Editing a helical minibinder against a Lactococcus pleckstrin homology domain

The target was a bacterial pleckstrin homology domain-containing protein from Lactococcus: MNLLTIEKDRLIIEPKGLDKIWSFTNKIEIPFKNIISVSIDKKITNERKGIRLLGLATFSKWSGTFISKKEKNFWNVTRTETPIVIALRNEKFKRLIIGVANAEEWAIKLNRLVTH

The starting design was a 94-residue minibinder: SELEEALDKISKKQDKANEAYENGGSFDDYLYSVKKILAAMNEELDFDNEYVKKALKIAKKLIKSPNASEETIMKLMQSFVDHLADALIEELEQ

Computed backbone of the complex, before any changes:
């Protein structure tokens, strides 16, 4: 589970509790200009995550950095959470796959803020 | 590949440290376990790759920093992971 906040022109993603430890991540800061899209994909947890670079991977939970198709992706989600998928440009991660409270509201809010 | 196998081995060793911390271990004990994994991995990550060399330099800094703040440790671990990611991506592009 992750806490999302908006500060000025950027999105702050904060893994909650022990997820910070599993992922070695206190927070991720993304300028809105670097967000390509925000979507909800309830079946994304069935996608192959690739090679784990430390972190946690179980049947039902993924937390940390994973390499798939030569791309660096950040996962912090359980199988029971509603995952939000944030596609990025000009960032070290190509995608953030994260569980958040009120994911549908956040997807609508963020898509309105992303300049096109 | 040898790099992928080494990364899997490191990740599996972290699973044991994660489990101990989840079962009531202290953060200091967790960090000690991570530092021991990094120290043992010097032989596992001995590759002629500039990104691996950068990652090992960070690992050595972590091992020698007994009083570093949690924030500093997390930033160094992120950088360590980022360099290993770059090494693996470079290998896959070949």
């Amino acid at each position: 589970m992750n806490l999302l906040t908006i500060e000025k022109d950027r999105l702050i993603i904060e893994p909650k509790g022990l997820d910070k430890i599993w992922s070695f991540t206190n927070k991720i800061e993304i300028p809105f200009k670097n967000i390509i899209s925000v979507s909800i994909d309830k079946k994304i947890t069935n996608e192959r995550k690739g090679i784990r670079l430390l972190g946690l991977a179980t049947f039902s939970k993924w937390s940390g950095t994973f390499i798939s198709k030569k791309e660096k992706n950040f996962w912090n989600v359980t199988r029971t959470e509603t995952p939000i998928v944030i596609a990025l440009r000009n960032e070290k991660f190509k995608r953030l796959i994260i569980g958040v409270a009120n994911a549908e509201e956040w997807a609508i809010k963020l898509n309105r803020l992303v300049t096109h | 590949s040898e790099l992928e196998e080494a990364l899997d081995k490191i990740s599996k060793k972290q699973d044991k440290a994660n489990e101990a911390y989840e079962n009531g271990g202290s953060f200091d004990d967790y960090l000690y376990s991570v530092k021991k994994i990094l120290a043992a991995m010097n032989e596992e990550l001995d590759f002629d790759n500039e990104y691996v060399k950068k990652a090992l330099k960070i690992a050595k800094k972590l091992i020698k920093s007994p009083n570093a703040s949690e924030e500093t440790i997390m930033k160094l671990m992120q950088s360590f992971v980022d360099h290993l990611a770059d090494a693996l991506i470079e290998e896959l592009e070949q």

The target site combined hydrophobic residues from a helix and the following loop (I21, W22, F24) with others in and beside the strands (I51, L53, L54, I67), along with basic R52, K70, K72 and K92. The binder met it mainly with helices 1 and 4, assisted by helix 2. All structures and effects on binding described here were computed, not measured. Each variant was built on the best design so far, called the baseline.

The first variant, Q78R in helix 4, was favored by the calculation. The glutamine had hydrogen-bonded to the backbone of target F24, whereas the arginine bonded to the backbone of S23 and to T25 and T65. Its reach and extra hydrogen-bond donors apparently outweighed both the nearby positive charge of target K92 and the loss of a salt bridge between binder D86 and target K72. Q78R entered the baseline.

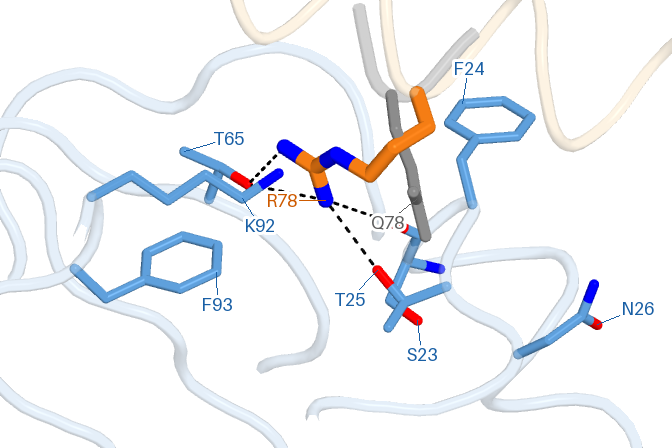
Q78R is shown with the old side chain in gray, the new one in orange and target residues, including S23, T25, T65 and K92, in blue. The close-ups each come from a single predicted structure, whose polar contacts are dashed; the description keeps to bonds found in a majority of the models.

Combining I10M, N18M and D82W left predicted binding about the same. In helix 1, M10 still touched target L54, while M18 traded a hydrogen bond to the G55 backbone for packing against G55 and L56. In helix 4, W82 gave up salt bridges to target K72 and K92, although binder D86 regained its bridge to K72. Gains and losses may have cancelled, and the edits were dropped.

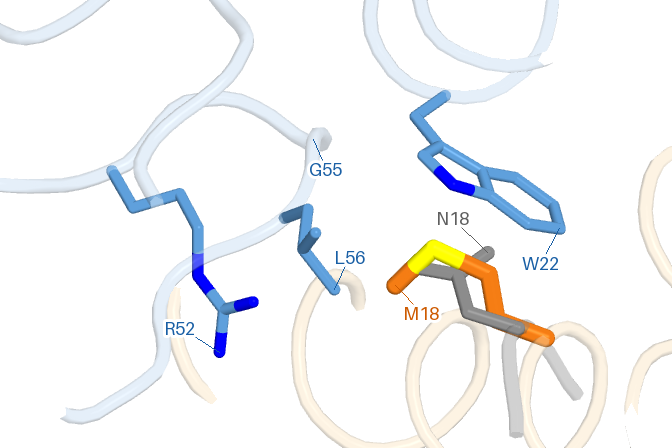
N18M is shown with target W22, R52, G55 and L56.

S11N, in helix 1, brought a predicted gain. Like serine, asparagine lay against target R52 and hydrogen-bonded to the backbone of R52 and L54. Nearby, binder N18 gained contact with target L56, and binder Q14 lost its bond to target G55. The longer amide may have met the backbone with better geometry, but the contacts did not clearly explain the gain. The edit was kept.

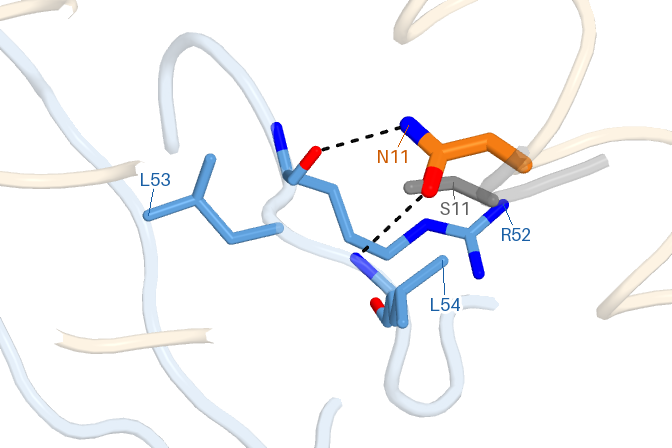
S11N is shown beside target R52, L53 and L54.

With V81Y, the modelled interaction became much weaker. The valine, in helix 4, had nestled among target F24, L53 and T65, and tyrosine retained L53 and T65 but lost F24. Its large ring and polar hydroxyl were probably a poor fit for a space suited to a compact aliphatic group. Valine stayed in the baseline.

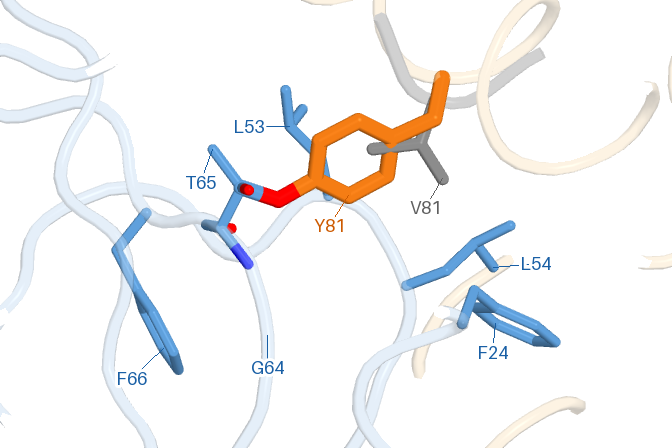
V81Y is shown among target residues including F24, L53, L54 and T65.

L88M, farther along helix 4, was predicted to be harmless but no help. Both side chains rested against target I51 and I67, as might be expected of hydrophobic groups of similar size. Additional contacts from neighboring binder residues brought no evident benefit, and the edit was not retained.

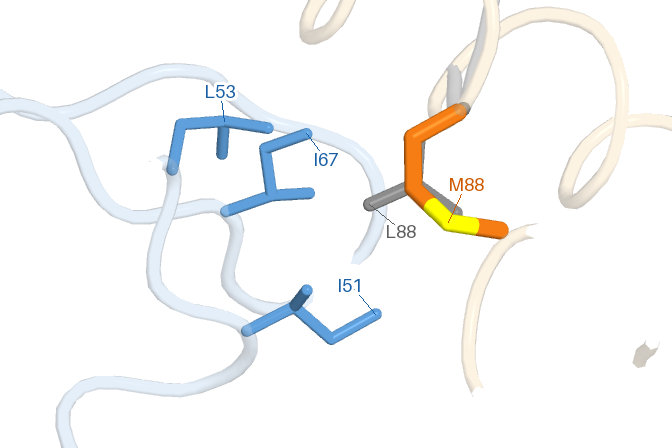
L88M is shown with target I51, L53 and I67.

The variant carrying N18I, V81Y and L92A was strongly disfavored by the calculation. Isoleucine could not reproduce the asparagine's hydrogen bond to target G55, Y81 again lacked contact with target F24, and A92 lost a backbone hydrogen bond to target K70. Binder N11 also lost its bond to target L54. V81Y had caused a large predicted loss alone and could have accounted for this one, so the effects of the other edits remained unknown. All were discarded.

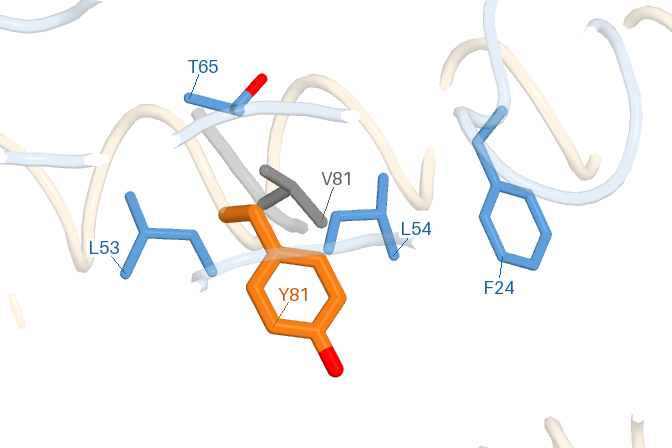
V81Y is shown in this variant with target F24, L53, L54 and T65.

E4V with A85G produced neither a predicted gain nor a loss. V4, early in helix 1, only grazed target I51, where the glutamate had made fuller contact. G85, in helix 4, lacked the methyl group that had met target K72. Neither original contact seemed essential, and the baseline stood.

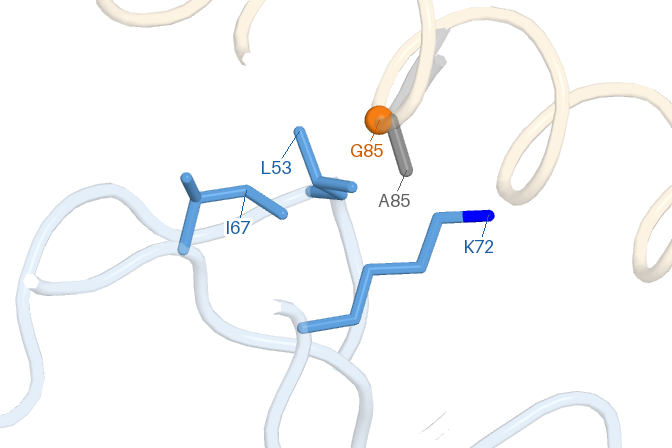
A85G is shown with target L53, I67 and K72.

With Q14M and N18K, a turn apart in helix 1, the design was predicted to bind more tightly. M14 kept the glutamine's contact with target L54. K18 lay along target W22, G55 and L56 and hydrogen-bonded to the backbone of L54 as well as G55, despite the like charge of R52 nearby. Lysine's long hydrocarbon stem and terminal donor plausibly suited this mix of nonpolar surface and exposed carbonyls, although neither edit was tested alone. Both were carried forward.

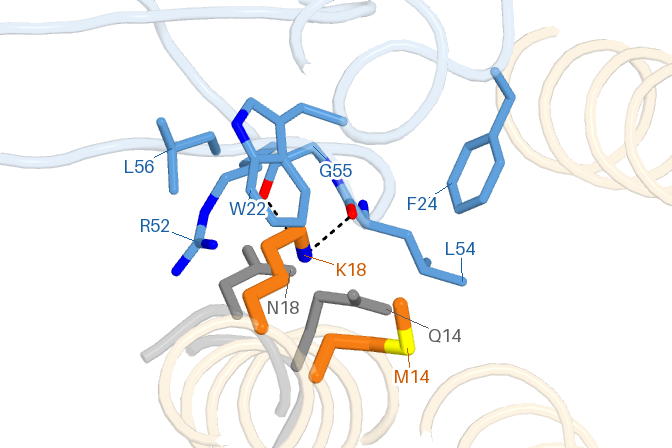
N18K and Q14M are shown with target W22, F24, R52, L54, G55 and L56.

E71K, in helix 4, made no appreciable difference to the modelled interaction. Neither residue held a consistent contact with the target, which probably explained why reversing the charge mattered so little. The edit was set aside.

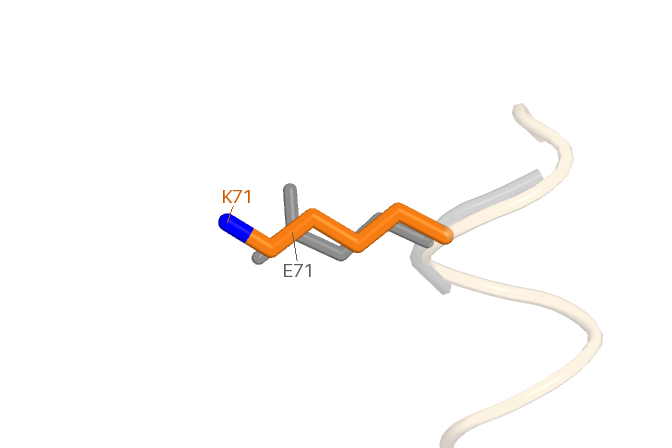
E71K is shown with no target residue close enough to be drawn.

E4L was neutral in the calculation. Leucine leaned on target I51 just as the glutamate had, suggesting that a more hydrophobic group offered little at this end of helix 1. The baseline kept E4.

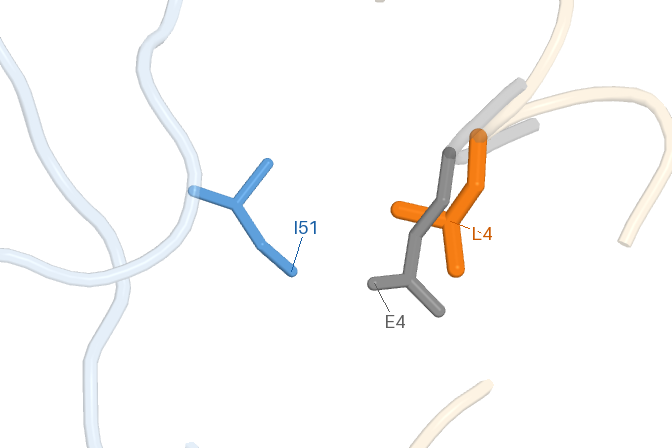
E4L is shown next to target I51.

E22G, in helix 1, left predicted affinity essentially unchanged. Removing the side chain left only a glancing contact with target W22, so the glutamate's contact with that tryptophan appeared dispensable. The glycine was not adopted.

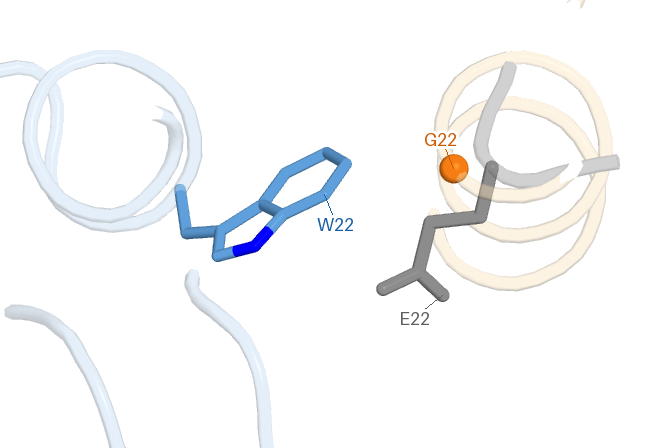
E22G is shown beside target W22.

M77V and L92Q, both in helix 4, were together predicted to be harmless. The smaller V77 still reached target F24, and Q92 stayed against target K70 while hydrogen-bonding to its backbone. Binder M14 and V34 gained contact with F24 as binder V81 lost it, suggesting that packing was redistributed without improving. Neither edit was kept.

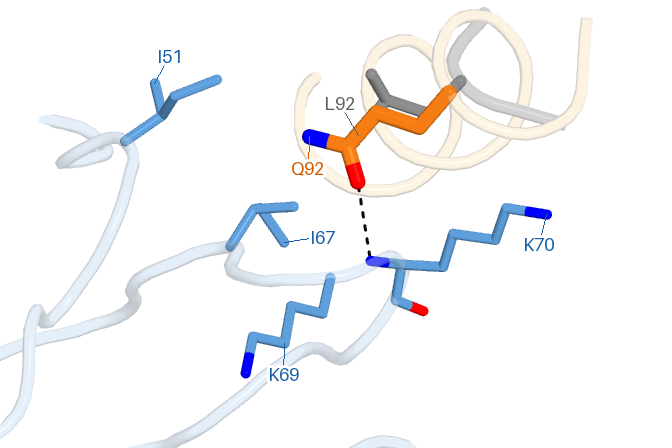
L92Q is shown with target I51, I67, K69 and K70.

Pairing E4I with L88E left the modelled interaction about as strong as before. I4 maintained contact with target I51, and E88 touched I51 and I67 where the leucine had touched I51 and L53. Glutamate's methylene groups may have supplied enough nonpolar surface while its charge stayed exposed to water. The baseline did not change.

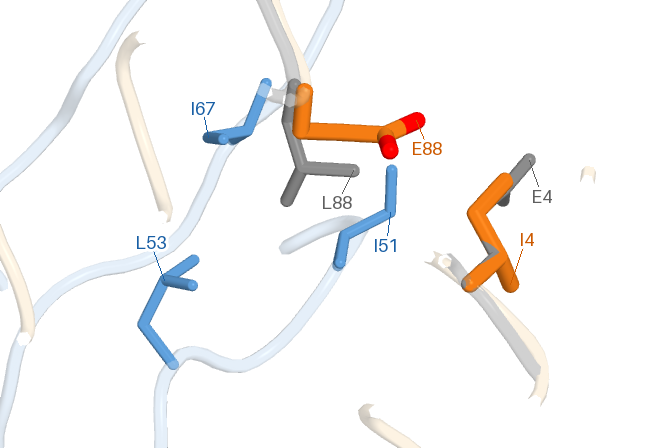
L88E and E4I are shown with target I51, L53 and I67.

Y30F in helix 2, together with M74V and V81I in helix 4, gave a predicted gain. F30 touched target F24 as well as I21. V74 left target I21 but met F24, T25 and N26, and I81 added target L54 to the valine's partners. Binder M14 shifted from target L54 to F24, which binder K18 also reached while exchanging its backbone partner G55 for W22. Closer hydrophobic enclosure of F24 was a plausible cause, though no single edit could be credited. All three joined the baseline.

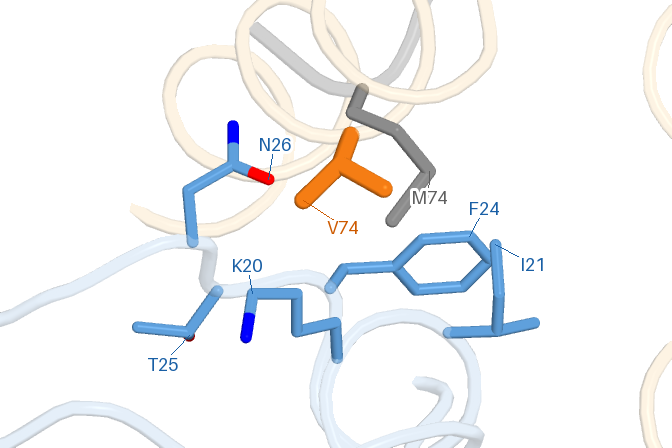
M74V is shown with target K20, I21, F24, T25 and N26.

L7I with E71K was neither favored nor disfavored by the calculation. In helix 1, isoleucine preserved the leucine's contact with target L53. Position 71 now hydrogen-bonded to target N26, but through its own backbone, which either residue could supply. The edits were not carried forward.

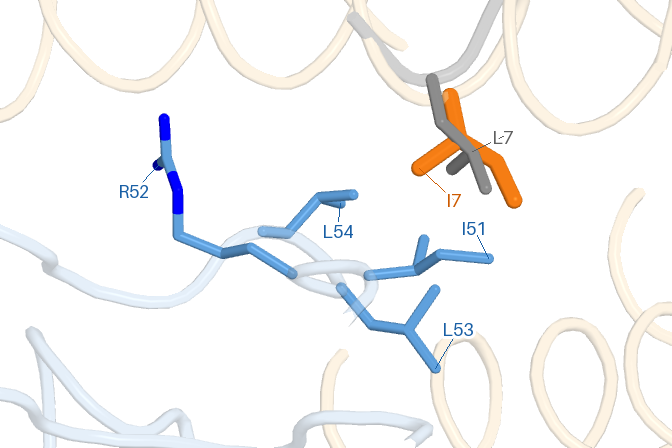
L7I is shown near target I51, R52, L53 and L54.

L88V, I89V and E93K, toward the end of helix 4, had little net effect on predicted binding. V88 lost target I51 but held I67, V89 touched I67 and K72, and position 93 only brushed K70 with either charge. Binder D86 replaced D82 in the salt bridge to target K72. This end of the helix again seemed tolerant, and the baseline was retained.

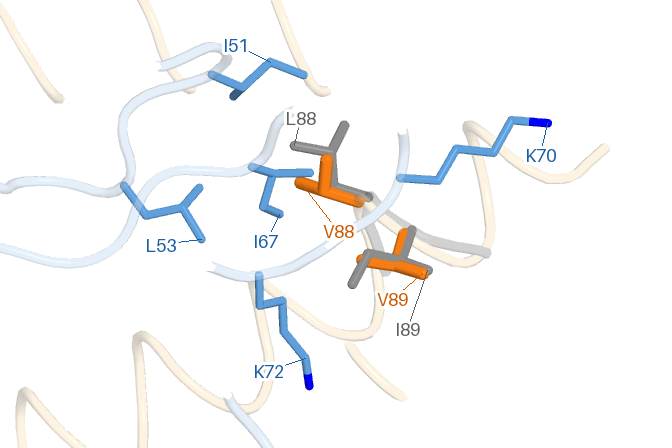
L88V and I89V are shown with target I51, L53, I67, K70 and K72.

The best design carried S11N, Q14M, N18K, Y30F, M74V, Q78R and V81I. Its interface was modelled with confidence, and it was predicted to bind much more tightly than the starting design.

Its sequence was: SELEEALDKINKKMDKAKEAYENGGSFDDFLYSVKKILAAMNEELDFDNEYVKKALKIAKKLIKSPNASEETIVKLMRSFIDHLADALIEELEQ

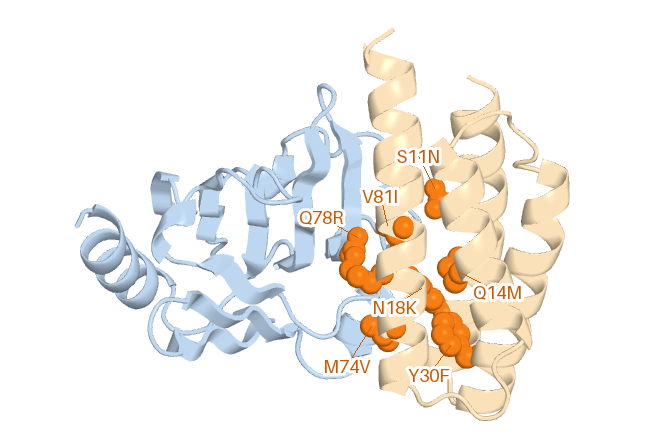
The whole final complex is shown with the target in pale blue, the binder in pale orange and side chains that differ from the start as orange spheres.

Overall, the predictions favored a binder that surrounded target F24, L53 and L54 with well-fitted hydrophobic side chains. Binder M14, F30, V74, M77 and I81 gathered around F24, supported by L7, I10 and F80 against the leucines and by Y21 against the target helix. They also favored hydrogen-bond donors with enough reach: asparagine at 11 for the backbone of target R52 and L54, arginine at 78 for target T25 and T65, and lysine at 18 for the backbone of target W22 and L54. The preferences at 11 and 78 rested on single edits, whereas the others were favored only in combination.

The clearest thing to avoid was tyrosine at binder position 81, where the calculation accommodated the smaller, branched valine and isoleucine. Acidic D15 and D82 remained paired with the target's basic residues, although D82 was replaceable in one combination. The edits tried at binder positions 4, 22, 71 and 88 offered no predicted advantage, whether they altered size, hydrophobicity or charge.